Client: The target is an ABC-type xenobiotic transporter.

Target sequence: MTIAINAQGLRKRYGDVQAVDGVDLEVAEGEFFGILGPNGAGKTTTMEMIEGLREPDEGSAELLGVKSWPRDRGLLRRIGVQLQASAFFEKLTAREQIHTFGSLYGVSPERADEMLATVGLTDKAGTREDKLSGGQAQRLSIACALVHDPELVFLDEPTTGLDPQARRNLWDLLREINDAGRTVVLTTHYMDEAETLCDRVAVMDAGKVLKVGPPRELIAELGVESLEDVFLRLTGREYRE

Starting minibinder sequence: SEEFKKMIEELKEIKKEGDEEKLLKKVKEVFKKLAKVGFEKTVEMLNFIVEDLGISVYEIKRIMVQVKQ

The two are predicted to dock like this:
């Protein structure tokens, strides 16, 4: 089994806060992997260090056999990143947005149009971004992260702020992206999202990875009924409600 | 347009100075103005920034998020 991500001993401190405190992770090629935990657990900082967007204080990560820091332009072309906040140019249509990002990677207009179709936005191609629904804007953001056909895709809290129907529609898209053979890594604080989408999860709290494994195996191992219960058991918070 | 050409020339001059913090600050100001130009000029400016200024697509996305906030 080929390893897409190998992170070892990652640490990052901001002032008095040890945001990431000795994180090790391995992700296999083709895997749908989740970094799960509450806000402030270190999920985004961990993912940014793995992606090569943030220099670790200690430790290292390799993506596709290449060190992620310092940044390597060849590696960056092989990965796609969707940031937690959507990044679009005002006054451009959905088609113009994805053509713009495609051009920065030398991607043909035809390929950019294919990606628009893949995310189900062909009939919105002429619609300005500010007229899209939140779910449609999120699909466009993911399309822009995929337009250059990366082997590995990072999604930071991709369903935050979406209504329940839009979240479930996006889950179907994310599964399709992974089923096409791409490695997918997401951060989430939604336990049901991780249970539904991920082959394996890393449960994070207070800058540490507490447990890694398939959701169903973690649930069974701890004798509980959900990932929420797994988290509560691992953190000692079981009886706070 | 003349405003577009002026933006490119300002970026070139700042690049020559070698001050990366000043360059990224100016790029952020340019991005605010790109919200008001059309598709063709947006693409032209962004390709200049990537090819001539060596700013990655990652950095472009992060700057875009900062401008929106």
């Amino acid at each position: 089994m080929t390893i897409a991500i190998n992170a070892q001993g990652l640490r990052k401190r901001y002032g008095d806060v040890q945001a990431v405190d000795g994180v090790d992770l391995e992700v296999a090629e083709g895997e749908f992997f989740g970094i799960l935990g509450p806000n402030g657990a270190g999920k985004t900082t961990t993912m940014e260090m793995i992606e090569g967007l943030r220099e670790p204080d200690e430790g290292s990560a390799e993506l596709l056999g290449v060190k992620s820091w310092p940044r390597d332009r060849g590696l960056l072309r092989r990965i796609g990143v969707q940031l937690q906040a959507s990044a679009f140019f005002e006054k451009l249509t959905a088609r113009e947005q994805i053509h713009t990002f495609g051009s920065l990677y030398g991607v043909s207009p035809e390929r950019a149009d294919e990606m628009l179709a893949t995310v189900g936005l062909t009939d919105k191609a002429g619609t300005r971004e500010d007229k899209l629904s939140g779910g449609q804007a999120q699909r466009l953001s993911i399309a822009c992260a995929l337009v250059h056909d990366p082997e590995l895709v990072f999604l930071d809290e991709p369903t935050t702020g979406l209504d329940p129907q839009a979240r479930r529609n996006l889950w179907d898209l994310l599964r399709e992206i992974n089923d096409a053979g791409r490695t997918v890594v997401l951060t989430t604080h939604y336990m049901d999202e991780a249970e539904t989408l991920c082959d394996r999860v890393a449960v994070m709290d207070a800058g540490k990875v507490l447990k890694v494994g398939p959701p169903r195996e973690l649930i069974a191992e701890l004798g509980v009924e959900s990932l929420e219960d797994v988290f509560l058991r691992l953190t000692g918070r079981e009886y706070r409600e | 347009s003349e405003e577009f050409k002026k933006m490119i020339e300002e970026l070139k001059e700042i690049k020559k100075e070698g001050d990366e913090e000043k360059l990224l600050k100016k790029v952020k100001e340019v991005f605010k103005k790109l919200a008001k130009v059309g598709f063709e000029k947006t693409v032209e400016m962004l390709n200049f920034i990537v090819e001539d200024l060596g700013i990655s697509v990652y950095e472009i996305k992060r700057i875009m998020v900062q401008v929106k906030q």

Consultant: The structures and binding effects here are computational predictions, with no experimental measurements behind them.

Client: The first step is F39Q in the binder. Is predicted binding up, down, or flat?

Consultant: Flat. F39, in the binder's third helix, rests against target L92, E96 and H99. Glutamine gives up H99, keeps the others and hydrogen-bonds to the E96 backbone, which may offset losing the ring. The starting design remains the template, meaning the best design so far, on which each substitution is made.

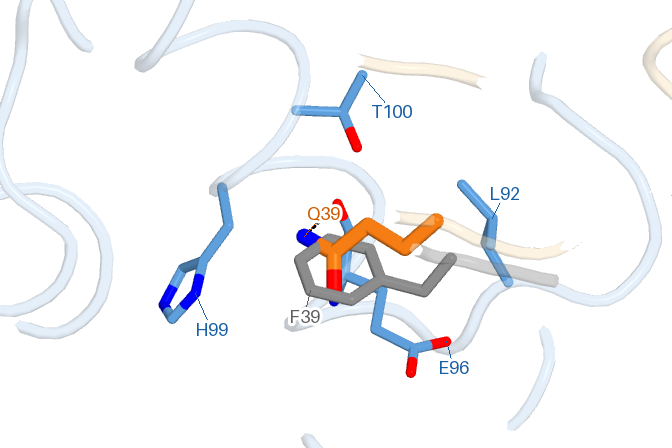
F39Q near target L92, E96, H99 and T100, with the old side chain gray, the new one orange and target residues blue. Throughout, dashed lines are the polar contacts of just the one model drawn; the text counts only contacts that most of the models share.

Client: With A35H, is modelled binding tightened or loosened?

Consultant: Seemingly neither. A35, in binder helix 2, sits against target E90. The larger histidine only grazes target E90 and K91, so its extra atoms apparently find little to hold on that loop. The template keeps alanine.

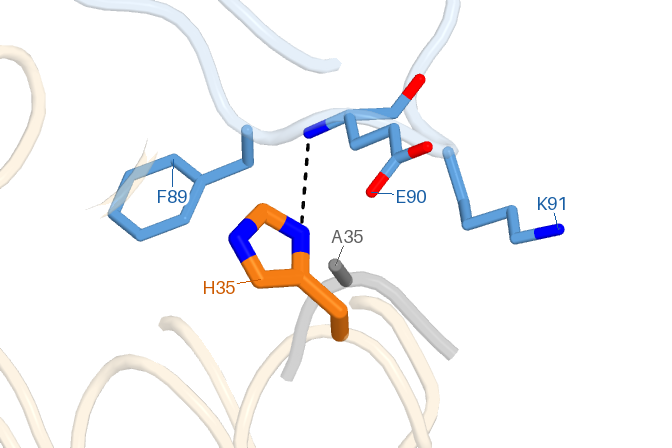
A35H beside target F89, E90 and K91.

Client: Is M64F something I'd regret ordering, binding-wise?

Consultant: Probably; predicted binding gets far worse. M64, in binder helix 4, nestles among target A87, F88, F89 and F101. With phenylalanine, no reliable bound arrangement emerges. An aromatic neighborhood might seem to invite another ring, but a rigid ring may not fit where flexible methionine does. The substitution is dropped.

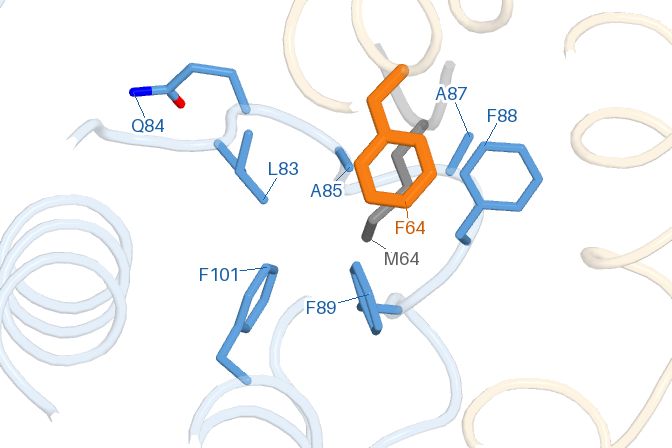
M64F among target A87, F88, F89 and F101.

Client: Classify the effect of Y58Q on computed affinity: enhancing, neutral, or detrimental?

Consultant: Enhancing. Y58, in binder helix 4, contacts target L53, L76, I79 and V81. Glutamine retains the packing except at I79 and adds a hydrogen bond to the L76 backbone. Binder K61 also gains contact with target A87, and binder R62 with target L53. A slim amide may suit a patch offering backbone partners among hydrophobic side chains. Y58Q enters the template.

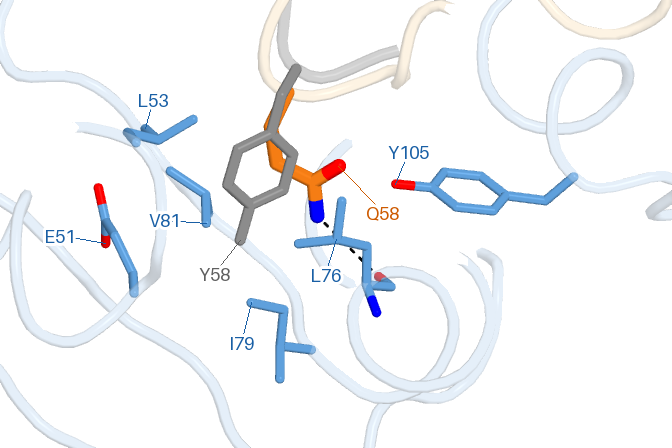
Y58Q with target L53, L76, I79 and V81.

Client: Say whether V57W raises predicted binding.

Consultant: It doesn't; it lowers it sharply. V57, in binder helix 4, lies against F101, L104 and Y105 on a target helix. The tryptophan variant cannot be placed with confidence, plausibly because a space suited to valine cannot accept so large a ring system. Valine stays.

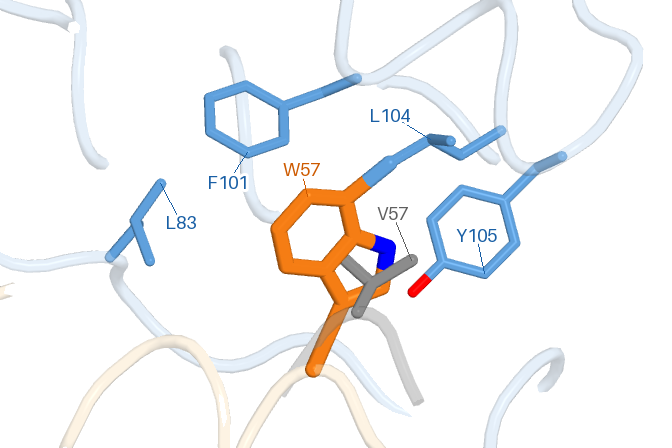
V57W facing target F101, L104 and Y105.

Client: Up, down, or flat: how does R62L affect expected binding?

Consultant: Flat. R62, in binder helix 4, touches target L53 and L83 and hydrogen-bonds to the L53 backbone, but sits near the similarly charged target R54. Leucine keeps the packing while shedding both bond and charge, and binder E59 gains packing against target R71. The losses and gains may cancel. The template retains arginine.

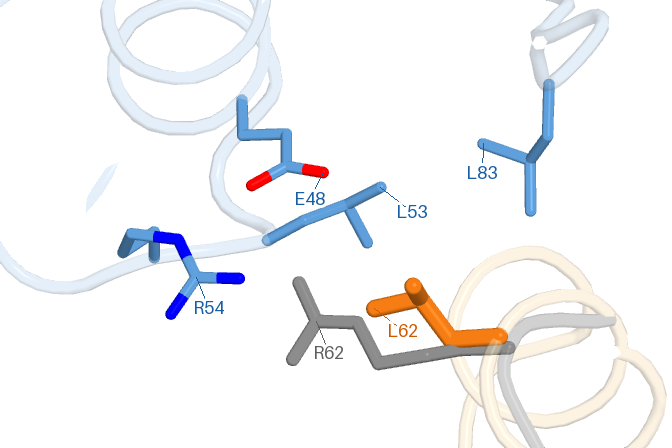
R62L near target E48, L53, R54 and L83.

Client: Does K68A tighten or loosen binding in the prediction?

Consultant: Neither, by the look of it. K68, at the end of binder helix 4, only brushes target F88, E90 and E129, and alanine has no consistent contact. A salt bridge appears elsewhere, between binder E51 and target R73. Lysine seems to contribute little in this template, which stays as it is.

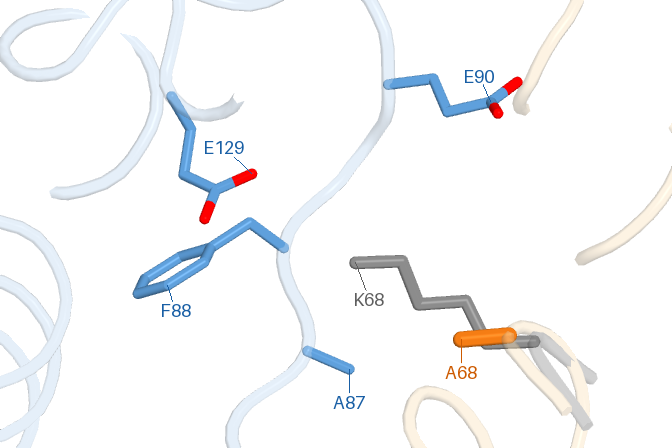
K68A with target A87, F88, E90 and E129.

Client: Would I regret ordering L46W?

Consultant: Probably; modelled binding gets much worse. L46, in binder helix 3, contacts target F89 and L104. Tryptophan keeps those and reaches target T100 and F101, but binder T42 loses its contact with F89. The bulky ring may wedge the surfaces apart, so touching more residues need not mean fitting better. Leucine stays.

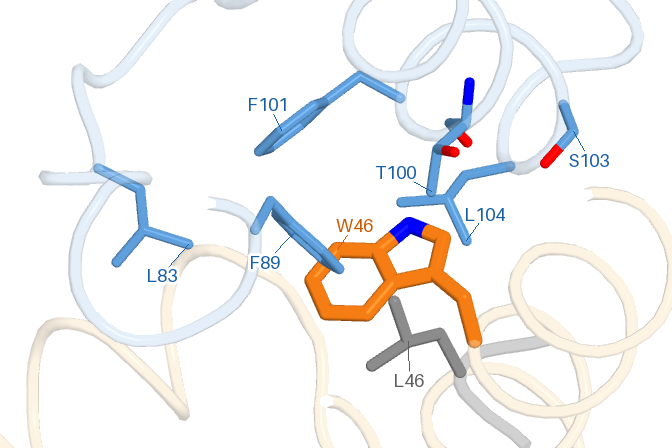
L46W among target F89, T100, F101 and L104.

Client: Is V65Y enhancing, neutral, or detrimental for predicted affinity?

Consultant: Detrimental. V65, in binder helix 4, sits against target loop residues L83, A85 and A87, whereas tyrosine merely skims L83. Binder K61 also loses its packing with target A87, and binder R62 with target L53. That suggests the larger side chain disturbs how the helix is seated. The template keeps valine.

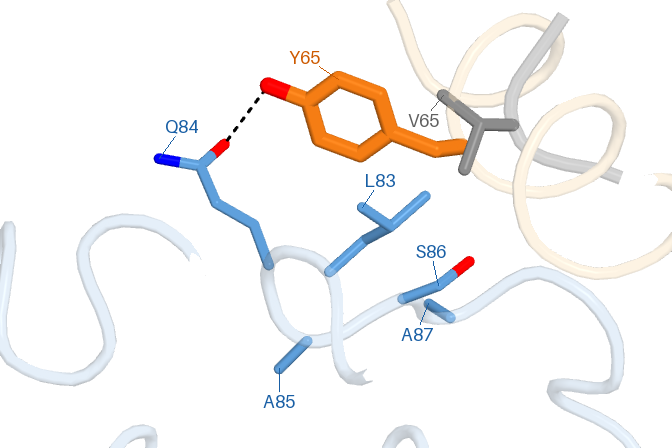
V65Y beside target L83, A85 and A87.

Client: Say whether N47K raises computed binding.

Consultant: It doesn't; the prediction is flat. N47, in binder helix 3, hydrogen-bonds to target S103. Lysine leans on the same serine without bonding to it, suggesting that this hydrogen bond is replaceable. The template is unchanged.

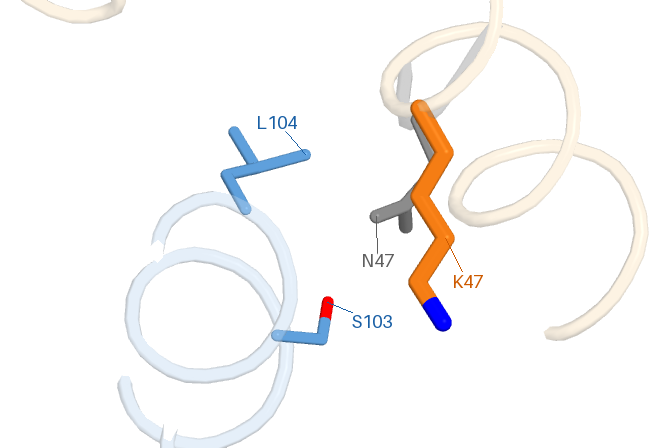
N47K next to target S103 and L104.

Client: Does I8K send predicted binding up, down, or leave it flat?

Consultant: Up. Position 8 is in binder helix 1, where neither isoleucine nor lysine makes lasting contact with the target. Elsewhere, binder F39 gains contact with target T100, and binder N47 with target L104. An indirect effect through helix arrangement or overall charge is possible, but the contacts don't establish a cause. I8K joins Y58Q in the template.

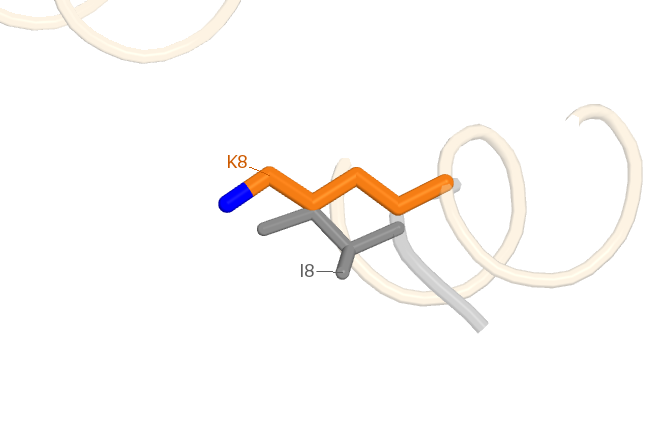
I8K on the binder, with no target residue close enough to be drawn.

Client: The next step is Q58Y. Is modelled binding tightened or loosened?

Consultant: Loosened, by the look of it. In this template, binder Q58 contacts target L53, L76 and V81 and hydrogen-bonds to the backbones of target L76 and I79. Restoring tyrosine preserves the packing but removes the bonds. This agrees with the earlier comparison and points to backbone bonding as glutamine's likely advantage. Q58 stays.

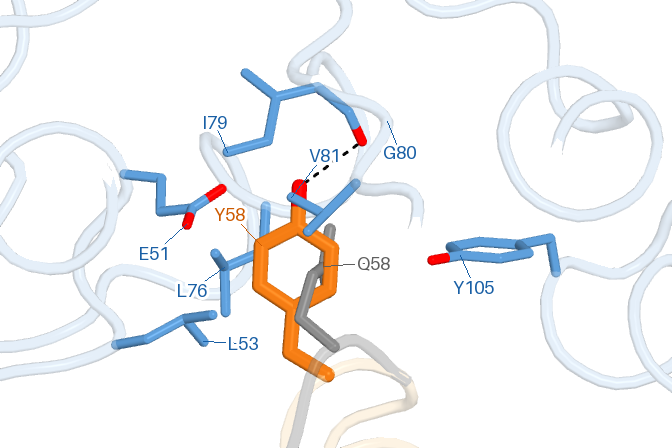
Q58Y with target L53, L76, I79 and V81.

Client: Binding-wise, is K61E an order I'd regret?

Consultant: Not really; predicted binding is about the same. K61, in binder helix 4, hydrogen-bonds to the target's V81 backbone and contacts its L83, A87 and F101. Glutamate keeps only L83 and F101.

Other contacts shift too. Binder F31 and A35 meet target F88, and A35 forms a backbone-to-backbone hydrogen bond with target E90. Meanwhile, binder L34, F39 and M64 lose target F89, T100 and A87, respectively. This rearrangement may compensate for what lysine supplied. The template keeps K61.

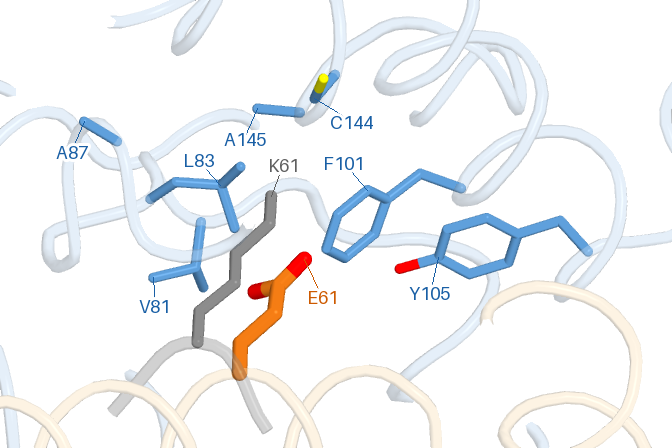
K61E among target V81, L83, A87 and F101.

Client: How would you classify the effect of M64Q on expected affinity?

Consultant: Enhancing. Binder M64 contacts target A87, F88, F89 and F101. Glutamine still lies against A87 and F89 and now hydrogen-bonds to the F88 backbone. Binder K68 gains hydrogen bonds to target S86 and the F88 backbone, and binder F31 meets target F89, although binder V57 loses target F101.

Glutamine is flexible and close to methionine in size, so it may satisfy the loop's polar backbone without the crowding suspected for phenylalanine. M64Q is carried forward with I8K and Y58Q.

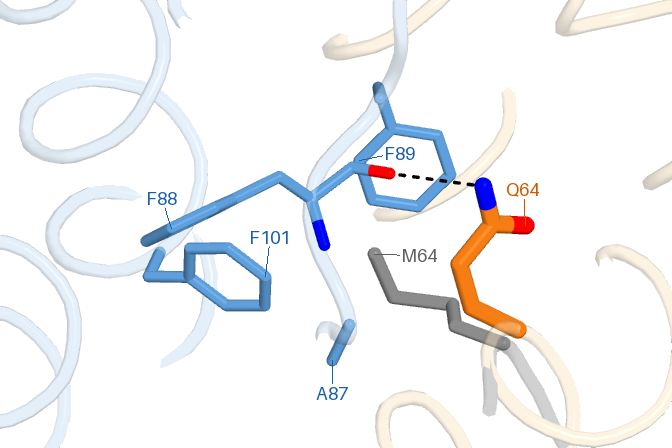
M64Q with target A87, F88, F89 and F101.

Client: Tell me whether V57K raises modelled binding.

Consultant: It doesn't; it lowers it greatly. Binder V57 rests on target L104 and Y105, and the lysine variant yields no trustworthy bound structure. Burying a long, charged side chain there is probably costly. Together with the tryptophan result, this suggests the site needs something both compact and nonpolar. V57 remains.

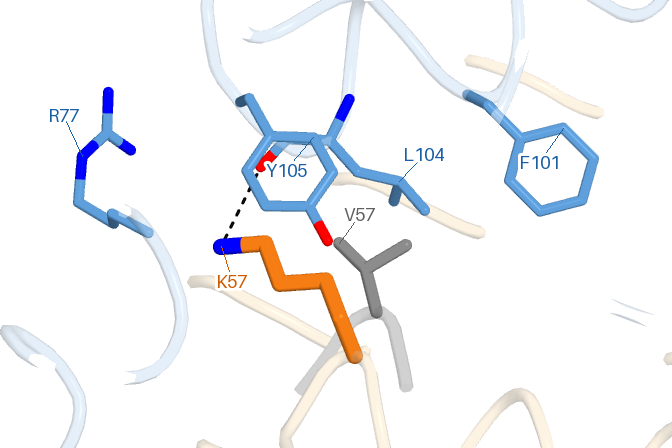
V57K near target R77, F101, L104 and Y105.

Client: Up, down, or flat for predicted binding with F39Y?

Consultant: Flat. Binder F39 now contacts target E96 and H99, and tyrosine keeps both while adding target L92. Glutamine and tyrosine each fare about as well as phenylalanine, so this position appears tolerant. The template keeps F39.

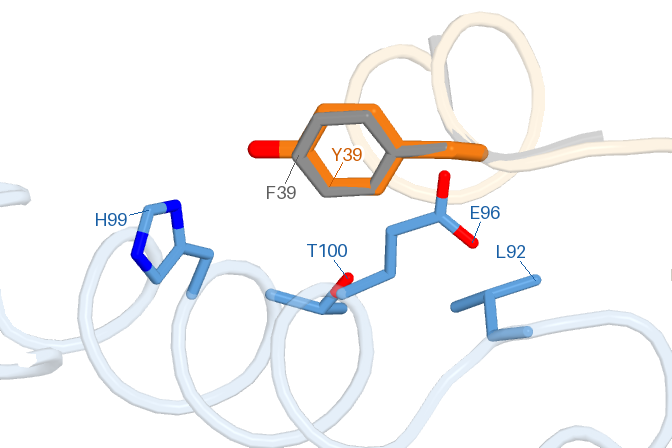
F39Y beside target L92, E96, H99 and T100.

Client: With E59G, is computed binding tighter or looser?

Consultant: Seemingly neither. E59, in binder helix 4, lies against target R71 and forms a salt bridge with it. Glycine loses that pairing and has only a glancing contact with target L53. Salt bridges often add little when water competes for the charges, which may apply here. The template is unchanged.

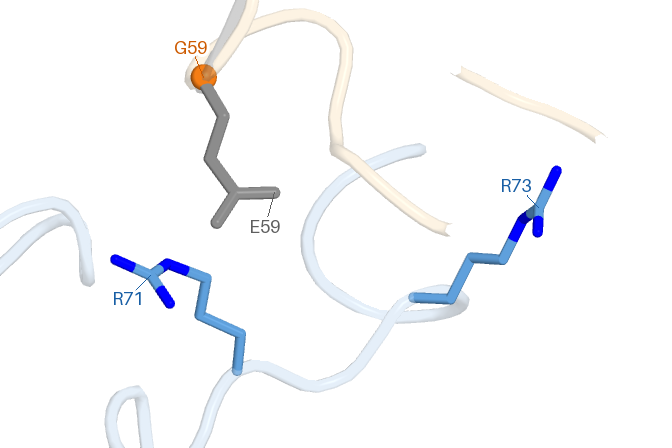
E59G near target R71 and R73.

Client: Would I regret ordering F31L?

Consultant: Not really; expected binding is essentially unchanged. F31, in binder helix 2, rests against target F89, which leucine scarcely reaches. Binder E20 gains a salt bridge with target R71 and binder K68 settles against target S86, while binder K61 loses target L83. These shifts may balance out. Phenylalanine stays.

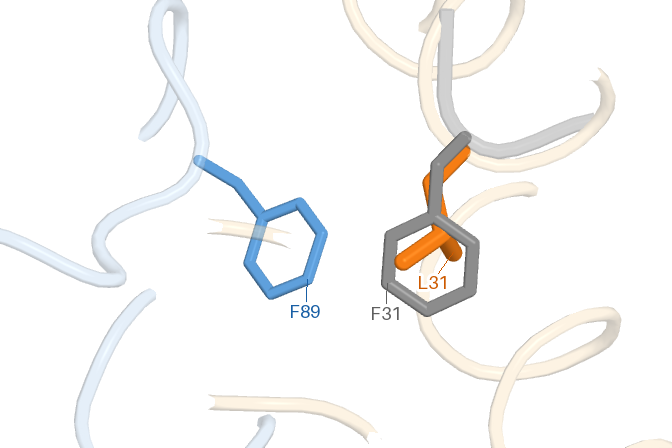
F31L next to target F89.

Client: Which design comes out best overall?

Consultant: The template carrying I8K, Y58Q and M64Q. Its predicted binding is far better than the starting design's, and its interface is modelled with confidence.

Its sequence is: SEEFKKMKEELKEIKKEGDEEKLLKKVKEVFKKLAKVGFEKTVEMLNFIVEDLGISVQEIKRIQVQVKQ

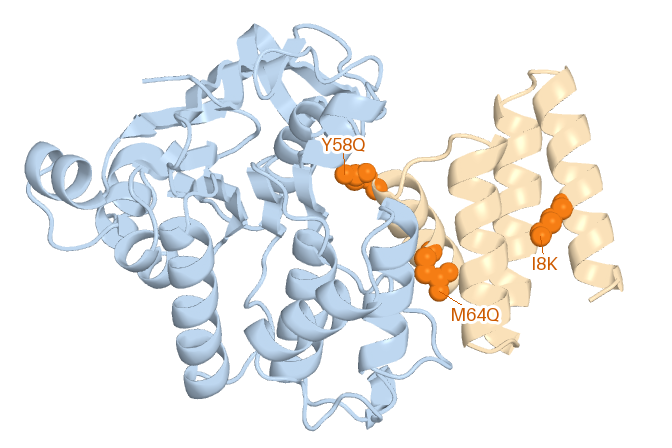
The whole final complex, with the target pale blue, the binder pale orange and the side chains changed by I8K, Y58Q and M64Q as orange spheres.

Client: What does this target want from a binder?

Consultant: The predictions favor an interface carried by binder helices 3 and 4, with modestly sized hydrophobic side chains at its center. Binder L46 covers target F89 and L104, binder V57 meets target L104 and Y105, and binder V65 fits against target A85 and A87.

Alongside that packing, they favor flexible amides that reach the target's backbone: glutamine at binder position 58 for target L76 and I79, and at 64 for target F88. Lysine is also preferred to isoleucine at binder position 8, away from the interface, for reasons that remain unclear.

Binder positions 31, 35, 39, 47, 59, 61, 62 and 68 tolerate the individual substitutions tried, though the K68A result comes from a template in which that lysine has no hydrogen bonds to the target. The predictions argue against large aromatics at binder positions 46, 57, 64 and 65, tyrosine in place of glutamine at 58, and lysine at 57.